# Interface mutations in an antibody Fv against a Bacteroidota host-attachment protein

The starting design was an antibody Fv, a pair of heavy and light variable domains, that could not be placed reliably on its target, the Bacteroidota "protein required for attachment to host cells". All structures and outcomes described here were computed, and none was measured.

Target sequence, possibly one domain of the protein: MKTEKKLGIWMDHSTANLMEFTSDPIDIKPIESAFNHDPKADASGGSENEMHNKEQHNEAGYYKKLGTIIKEYNEVVLFGPTNAKVELFNLLKADHAYAGIKFEIMPSDKMTDNQQHAFVRAHFSRNQL

Starting Fv: VH: QVQLQESGPGLVKPSETLSLTCTVSGFSVGDASWHWVRQAPGKGLEWLGVIFSDGDTIYNTPFTSRLTISVDTSKNQFSLKLSSVTAADTAVYYCARYDNTALDHWGQGTLVTVSS VL: EIVLTQSPDFQSVTPKEKVTITCRASQSIKKALHWYQQKPDQSPKLLIKHASTLHSGIPSRFSGSGSGTDFTLTINSLEAEDAATYYCQQDLIEYKTFGQGTKLEIK

In silico complex, binder last:
């Protein structure tokens, strides 16, 4: 378990796509535990009158679940179009459990899956030099 | 070879809707994010908003009730509508492409004057 | 809102001299800062991205540095065509903001 483990996370306030980078060979492995919290995904649901309280709790749960995955990595790049990446970083930076993890925060607009994979590959490939 | 060009009326009456189109050539409008930025005469740059490749938009806070950005992939264009304009909306309007890092291509700009 | 404050607002400079322009953010923006050049009656042109990365085709006399709240654009041997207004822009969060601009004139 001394392998350098590197993770790219493209995220906004609703969605996180997690991408593990490997350097031997150079590759990107998507992590299928990506979160898609979108209260408007099914607007026809009959339980919408209770969503207000659930949305506030779901953001805290969203960041907590991401933190649990992040603990397994040595380097993490957080990127995406919104302040969500900064909110997550500030939450994790305040917790001593994450003190050994190298975080980098990069701006980006919304991206396709292929663009996200290319971003992660380029980021960590350049850092290996 | 990527080129952006703004077009639309140069004069708009107060309380009406300002409407501009940015025509993109040499690149598919569906493959990037597209921004609008304006510059009042003698003033600095003001970011208006963005439309992402999936059609989602983010508008700068003062404009959230008045601004609409949309895309027409069949014409390779994106557009801006700003409703209820006043003299304060007189500016040069720029469209720009985001290259995954920054705004790397800009249109030439078009002056829109709001006057009775 | 993240406010960017540039200094100076205006500077008259001599060719071949070194010019330094600063940009200060109201809160940390890490390295999410870009520099643009706008010549009179022209659209803005990207110079520096992510605080220090020179954009393709930009002369090497331009350089950028800084992180957090304090950023610097440097022109090491000023040329006459560098007379322009320079803007910094933050890109950390979804609501982009620009500095007020720094106008350089050549003596």
């Amino acid at each position: 378990m001394k392998t350098e483990k590197k993770l790219g996370i493209w995220m906004d306030h609703s969605t996180a796509n997690l991408m593990e980078f490997t350097s031997d060979p150079i590759d990107i492995k998507p992590i299928e535990s990506a979160f898609n919290h979108d209260p408007k995904a099914d607007a026809s649901g009959g339980s919408e009158n209770e969503m207000h309280n659930k949305e506030q709790h779901n953001e805290a749960g969203y960041y907590k679940k991401l933190g649990t995955i992040i603990k397994e990595y040595n380097e993490v790049v957080l990127f995406g179009p919104t302040n969500a990446k900064v909110e997550l970083f500030n939450l994790l930076k305040a917790d001593h459990a994450y003190a050994g993890i190298k975080f980098e925060i990069m701006p980006s607009d919304k991206m396709t899956d292929n663009q996200q994979h290319a971003f992660v590959r380029a980021h960590f490939s350049r850092n290996q030099l | 070879q990527v080129q952006l060009q703004e077009s639309g009326p140069g004069l708009v009456k107060p309380s009406e809707t300002l409407s501009l189109t940015c025509t993109v050539s040499g690149f598919s409008v569906g493959d990037a994010s597209w921004h609008w930025v304006r510059q009042a005469p003698g003033k600095g740059l003001e970011w208006l908003g963005v439309i992402f490749s999936d059609g989602d938009t983010i508008y700068n806070t003062p404009f959230t009730s008045r601004l609409t950005i949309s895309v027409d992939t069949s014409k390779n264009q994106f557009s801006l509508k700003l409703s209820s304009v006043t003299a304060a909306d007189t500016a040069v309007y720029y469209c720009a492409r985001y290259d995954n890092t920054a705004l790397d291509h800009w249109g030439q700009g078009t002056l829109v004057t709001v006057s009775s | 809102e993240i406010v960017l404050t540039q200094s100076p607002d205006f500077q008259s400079v001599t060719p071949k001299e070194k010019v330094t322009i600063t940009c200060r953010a109201s809160q940390s923006i890490k390295k999410a800062l870009h520099w643009y050049q706008q010549k009179p009656d022209q659209s803005p042109k990207l110079l520096i991205k992510h605080a220090s990365t020179l954009h393709s085709g930009i002369p090497s006399r331009f350089s950028g540095s800084g992180s957090g709240t304090d950023f610097t654009l440097t022109i090491n041997s000023l040329e006459a065509e560098d007379a322009a207004t320079y803007y910094c822009q933050q890109d950390l969060i979804e609501y982009k903001t620009f500095g007020q601009g720094t106008k350089l004139e050549i003596k």

Residues are numbered sequentially along each chain, not by an antibody convention, and those of the binder are marked heavy or light. Each mutant was built from and compared with the current lead, the best design up to that point.

## Light D91V

The first mutant replaced an aspartate in CDR-L3, whose contacts were unknown, with valine. When binding was modelled, the mutation hurt it, and the starting design was retained. Neither version had a dependable placement from which to explain the loss.

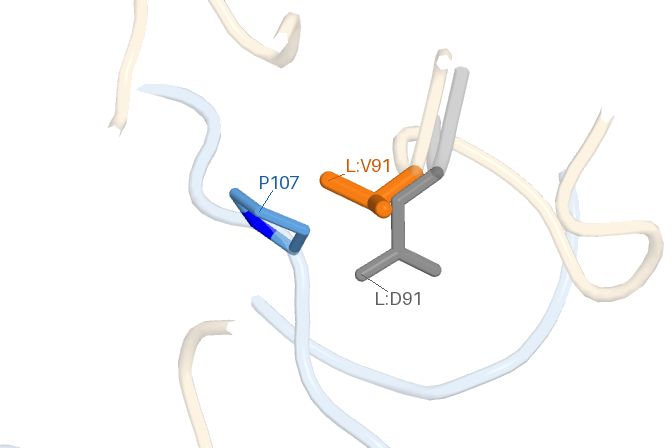
Light D91V near target P107, with the old side chain in gray, the new one in orange and the target in blue. Only one of the repeated predictions is pictured each time, with dashes for its possible hydrogen bonds; the discussion ignores those that don't recur across predictions.

## Heavy F52Q

A CDR-H2 phenylalanine, also without assignable contacts, became glutamine. Relative to the current lead, this gave an equivalent predicted binder, which was not adopted. Its placement remained uncertain, so the tie said little about the value of the ring.

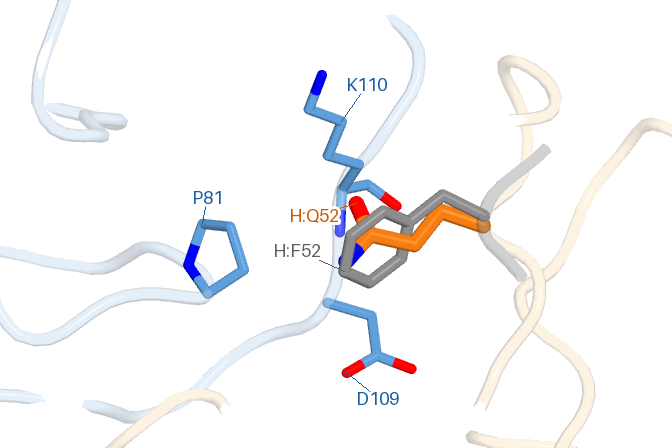
Heavy F52Q with target P81, D109 and K110.

## Heavy S53F + I58H

Two CDR-H2 residues with no established partners changed together, serine to phenylalanine and isoleucine to histidine. The mutant was predicted to be a better binder and became the current lead.

The Fv now had a well-defined position, with heavy F53 against target K110, M111 and T112, while heavy H58 made no consistent contact. The ring plausibly anchored the loop on the nonpolar parts of those residues, although neither mutation was tested alone.

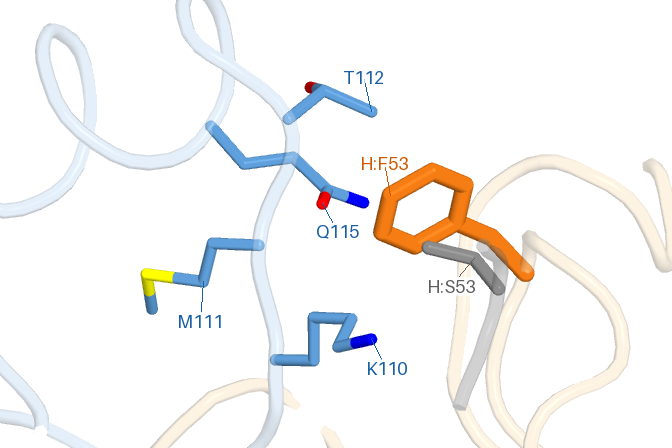
Heavy S53F with target K110, M111, T112 and Q115.

## Heavy H35K

Heavy H35 in CDR-H1, which hydrogen-bonded to target D109, became lysine. Following this mutation, the Fv was expected to bind far less tightly, and histidine was kept.

The mutant could no longer be placed with confidence. Lysine might seem a natural partner for aspartate, but its long, charged side chain may have fitted poorly at a position usually close to the junction of the variable domains.

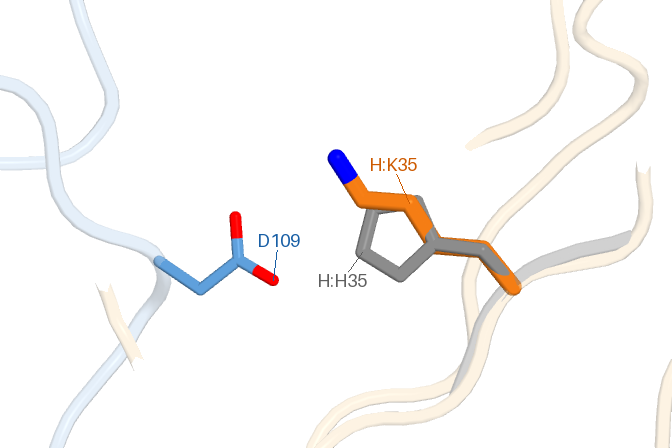
Heavy H35K and target D109, with the mutant laid onto the earlier design's pose.

## Light K30F + D91V

Light K30 in CDR-L1 lay against target F89 and I105, and light D91 against target P107. Adding hydrophobic residues at both positions made predicted binding much tighter, and the pair was carried forward.

Light F30 kept the lysine's partners and added target V86, while light V91 stayed on target P107. Heavy F52 also gained contact with target P81, and light H50 with target P107. Uncharged side chains probably suited this nonpolar patch. Light D91V alone had been unfavorable, but in a different background, so the credit could not be divided.

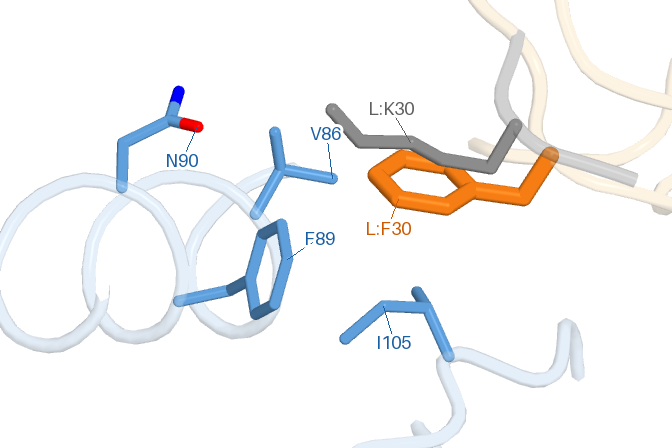
Light K30F with target V86, F89, N90 and I105.

## Heavy Y98S

Heavy Y98 in CDR-H3 rested against target S108 and D109. With serine there, the Fv ranked above the current lead in predicted binding and replaced it.

Heavy S98 hydrogen-bonded to target D109, which lost its hydrogen bonds to heavy S33 and H35. Heavy T101 settled against target P107 and S108, and heavy H58 replaced heavy F52 on target P81. A small polar residue may have let CDR-H3 approach more closely while still satisfying the aspartate.

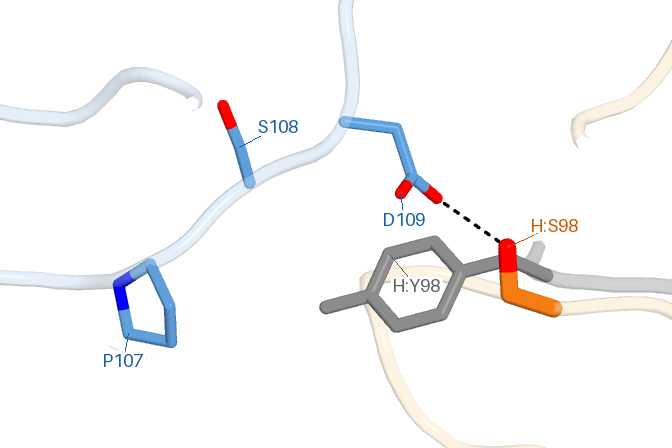
Heavy Y98S with target P107, S108 and D109.

## Heavy H58N

Heavy H58, now touching target P81, became asparagine. In the model this neither helped nor hurt binding, and histidine stayed. The asparagine had no lasting contact with the target, suggesting that this contact with the proline contributed little.

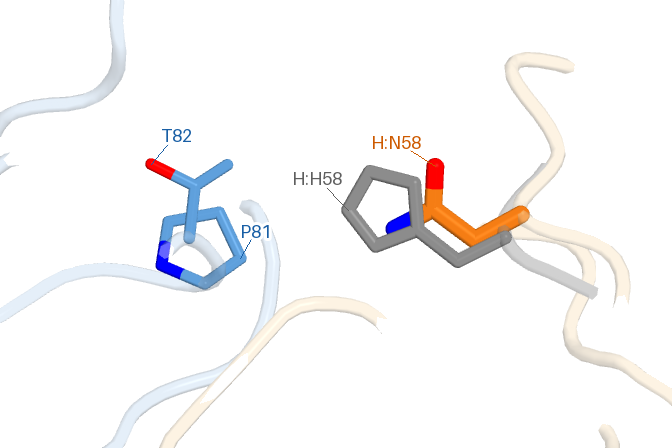
Heavy H58N with target P81 and T82.

## Light F30W

Light F30, which in the current lead touched target F89 and I105, was enlarged to tryptophan. Relative to that lead, the mutant was predicted to bind about equally and was not adopted. Tryptophan reached target V86 as well, but either aromatic ring apparently covered the patch adequately.

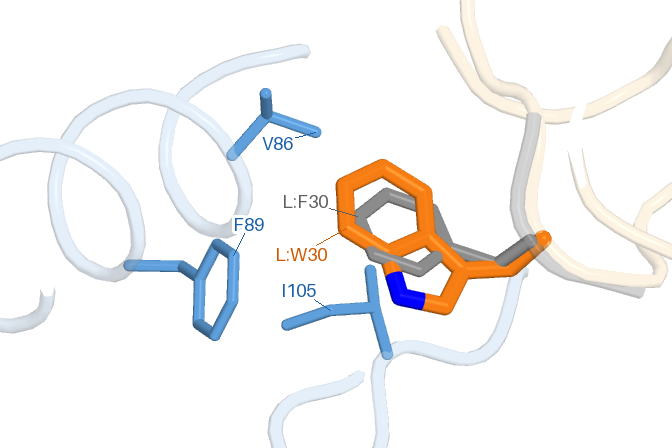
Light F30W with target V86, F89 and I105.

## Heavy F52K + F53W

Heavy F52 lay against target D109 and K110, and heavy F53 against target K110, M111 and T112. Following their replacement by lysine and tryptophan, computed binding was far weaker, so both phenylalanines remained.

Heavy W53 kept those partners and added a hydrogen bond to the target K110 backbone, but heavy K52 only grazed target P81 and K110. Among other shifts, light E94 lost its hydrogen bond to the target N83 backbone. Trading a ring for a positive charge beside a target lysine was a plausible cause, though a cost from tryptophan could not be excluded.

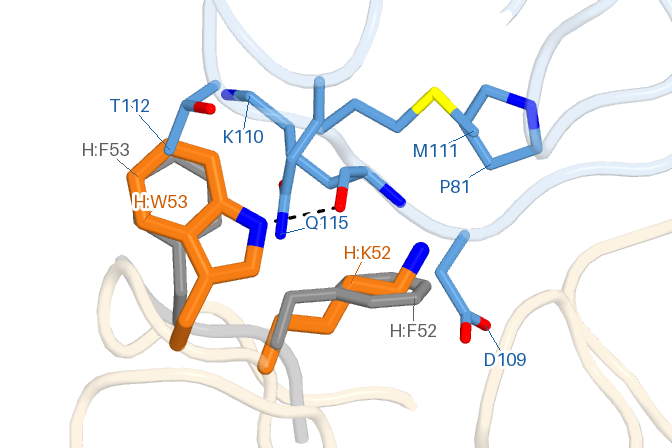
Heavy F52K + F53W with target P81, D109, K110, M111, T112 and Q115.

## Heavy D56G + S98R

Heavy D56 in CDR-H2 formed a salt bridge with target K110, and heavy S98 a hydrogen bond with target D109. Introducing glycine and arginine was expected to weaken binding greatly, and the mutant was set aside.

Heavy R98 formed a salt bridge with target D109, whereas heavy G56 made no regular contact and heavy H58 left target P81. The new ion pair may not have repaid the lost one, or arginine may have crowded a site better suited to a small residue.

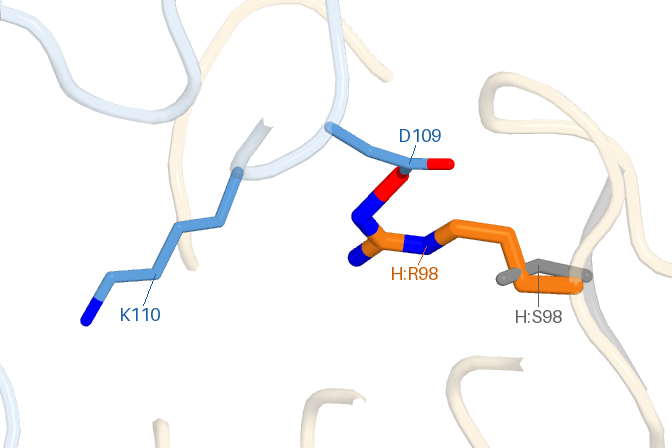
Heavy S98R with target D109 and K110, the earlier binder laid onto the new pose.

## Heavy H35N + F52R

Heavy H35 no longer had a stable target partner, while heavy F52 touched target D109 and K110. With asparagine and arginine in their places, the Fv ranked below the current lead in predicted binding and was dropped.

Heavy N35 likewise lacked a partner. Heavy R52 formed a salt bridge with target D109 and lay against target K110. Some contacts appeared elsewhere, but heavy H58 left target P81 and light E94 lost its bond to target N83. A cation beside target K110 again seemed unfavorable, though it was again not tested alone.

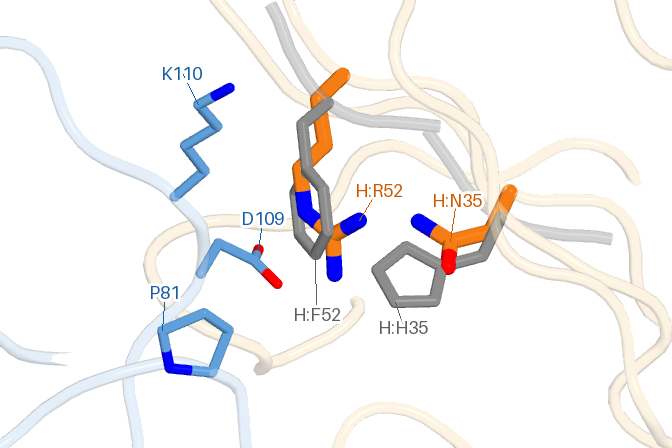
Heavy H35N + F52R with target P81, D109 and K110.

## Heavy F53D + T101G

Heavy F53 covered target K110 to T112, while heavy T101 touched target P107 and S108 and hydrogen-bonded through its backbone to target D109. Their replacement by aspartate and glycine hurt modelled binding and was not kept.

Heavy D53 only brushed target K110, T112 and Q115, and heavy G101 scarcely reached target D109. Heavy N100 gained hydrogen bonds to that aspartate, but these apparently did not offset the packing lost at both sites.

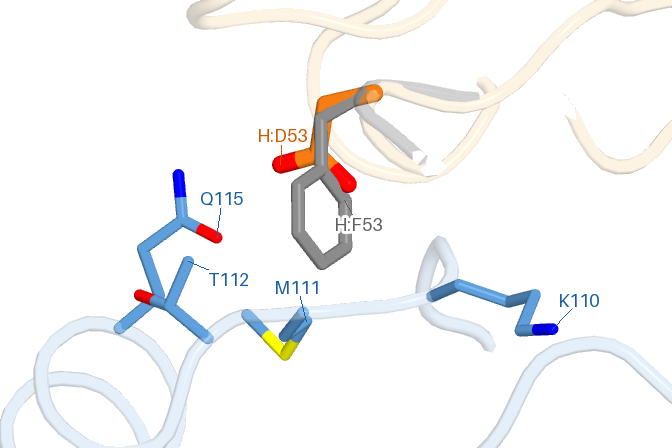
Heavy F53D with target K110, M111, T112 and Q115.

## Heavy S33E + F53M

Heavy S33 in CDR-H1, beside target D109, became glutamate, and the heavy F53 ring on target K110 to T112 gave way to methionine. Relative to the current lead, the result was a poorer predicted binder and was discarded.

Heavy E33 put a negative charge near target D109, which lost its hydrogen bond to heavy S98, and heavy M53 only skimmed target K110 and Q115. Repulsion and reduced packing could both have contributed.

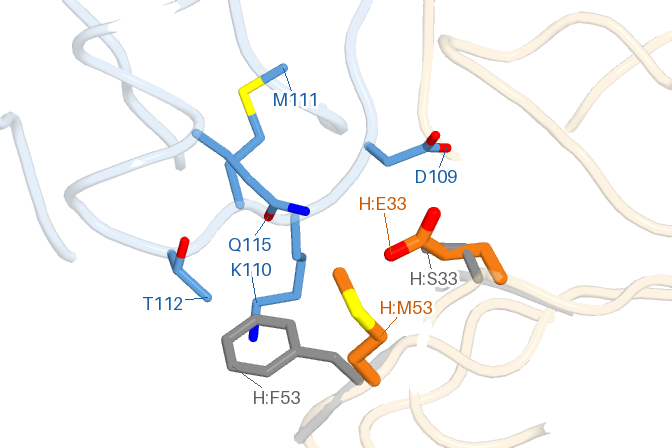
Heavy S33E + F53M with target D109, K110, M111, T112 and Q115.

## Heavy N100F

Heavy N100 in CDR-H3 made glancing contacts with target P107, S108, D109, M111 and F119. Its mutation to phenylalanine was predicted to be about neutral and was not retained. The ring rested against target S108, M111 and F119, and the contacts did not explain why this brought no gain.

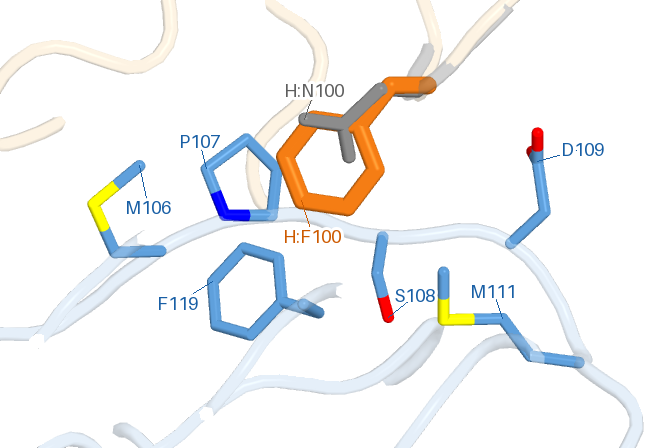
Heavy N100F with target M106, P107, S108, D109, M111 and F119.

## Light I93S

Light I93 in CDR-L3 lay against target N83. Following mutation to serine, the Fv was expected to bind about as tightly as the current lead, which stood. Serine kept the contact and added a hydrogen bond to the same asparagine, perhaps balancing the loss of nonpolar surface.

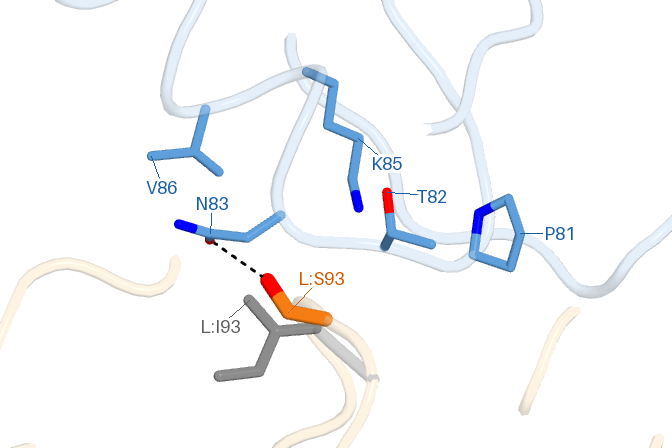
Light I93S with target P81, T82, N83, K85 and V86.

## Light L92N + E94S

Light L92 touched target V86 and hydrogen-bonded through its backbone to target K85. Light E94 touched target T82 and bonded to the backbone of target P81 and N83. Introducing asparagine and serine made predicted binding weaker, and neither was carried forward.

The bonds to target K85 and P81, both made by the binder's backbone, survived, but the two positions lost their other contacts. Although light F30 picked up target V86, one or both original side chains probably mattered.

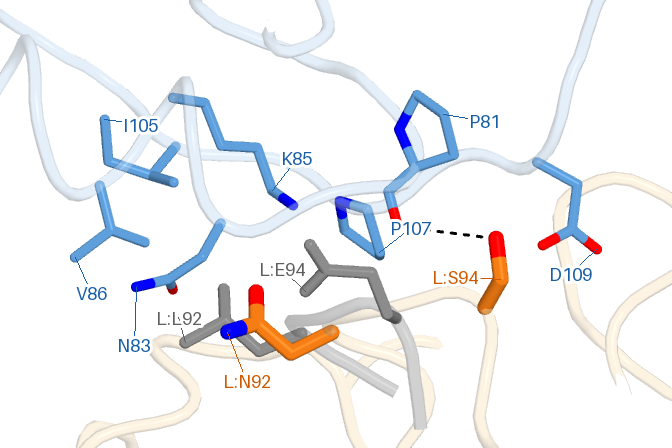
Light L92N + E94S with target P81, N83, K85, V86, I105, P107 and D109.

## Heavy S53F + I58H + Y98S with light K30F + D91V

The best design of the series carried these five mutations. It ranked far above the start in predicted binding and had a confidently modelled interface.

Final Fv: VH: QVQLQESGPGLVKPSETLSLTCTVSGFSVGDASWHWVRQAPGKGLEWLGVIFFDGDTHYNTPFTSRLTISVDTSKNQFSLKLSSVTAADTAVYYCARSDNTALDHWGQGTLVTVSS VL: EIVLTQSPDFQSVTPKEKVTITCRASQSIFKALHWYQQKPDQSPKLLIKHASTLHSGIPSRFSGSGSGTDFTLTINSLEAEDAATYYCQQVLIEYKTFGQGTKLEIK

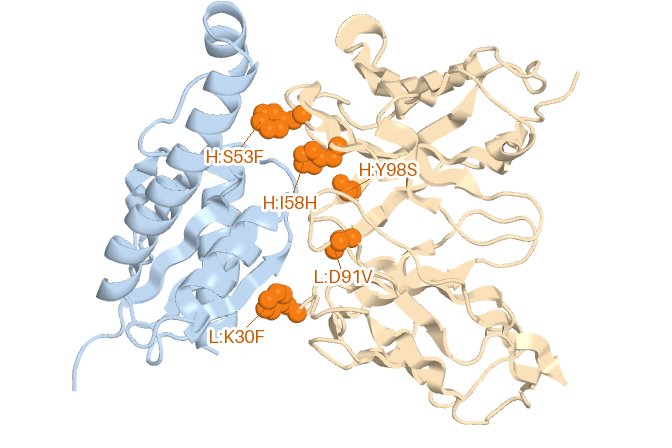
The final complex, with the target in pale blue, the binder in pale orange and side chains differing from the start as orange spheres.

The predictions favored a heavy chain that enclosed the target loop from S108 to T112. Aromatic rings at heavy 52 and 53 lay along it, heavy D54 and D56 formed salt bridges with target K110, and a small polar residue at heavy 98 joined the heavy T101 backbone in bonding to target D109. The light chain did best with an aromatic residue at 30 against target F89 and I105, combined with small nonpolar residues at light 32 and 91 on target P107. Light L92 and E94 held the target stretch from P81 to V86, while heavy 58, heavy 100 and light 93 each tolerated a replacement.

The predictions disfavored lysine at heavy 35 and, on the less direct evidence of paired mutations, positive charge at heavy 52 or 98, an acid at heavy 33, loss of the ring at heavy 53, glycine at heavy 56 or 101, and short polar replacements at light 92 and 94. An added salt bridge or hydrogen bond was not enough in mutants that also gave up existing packing.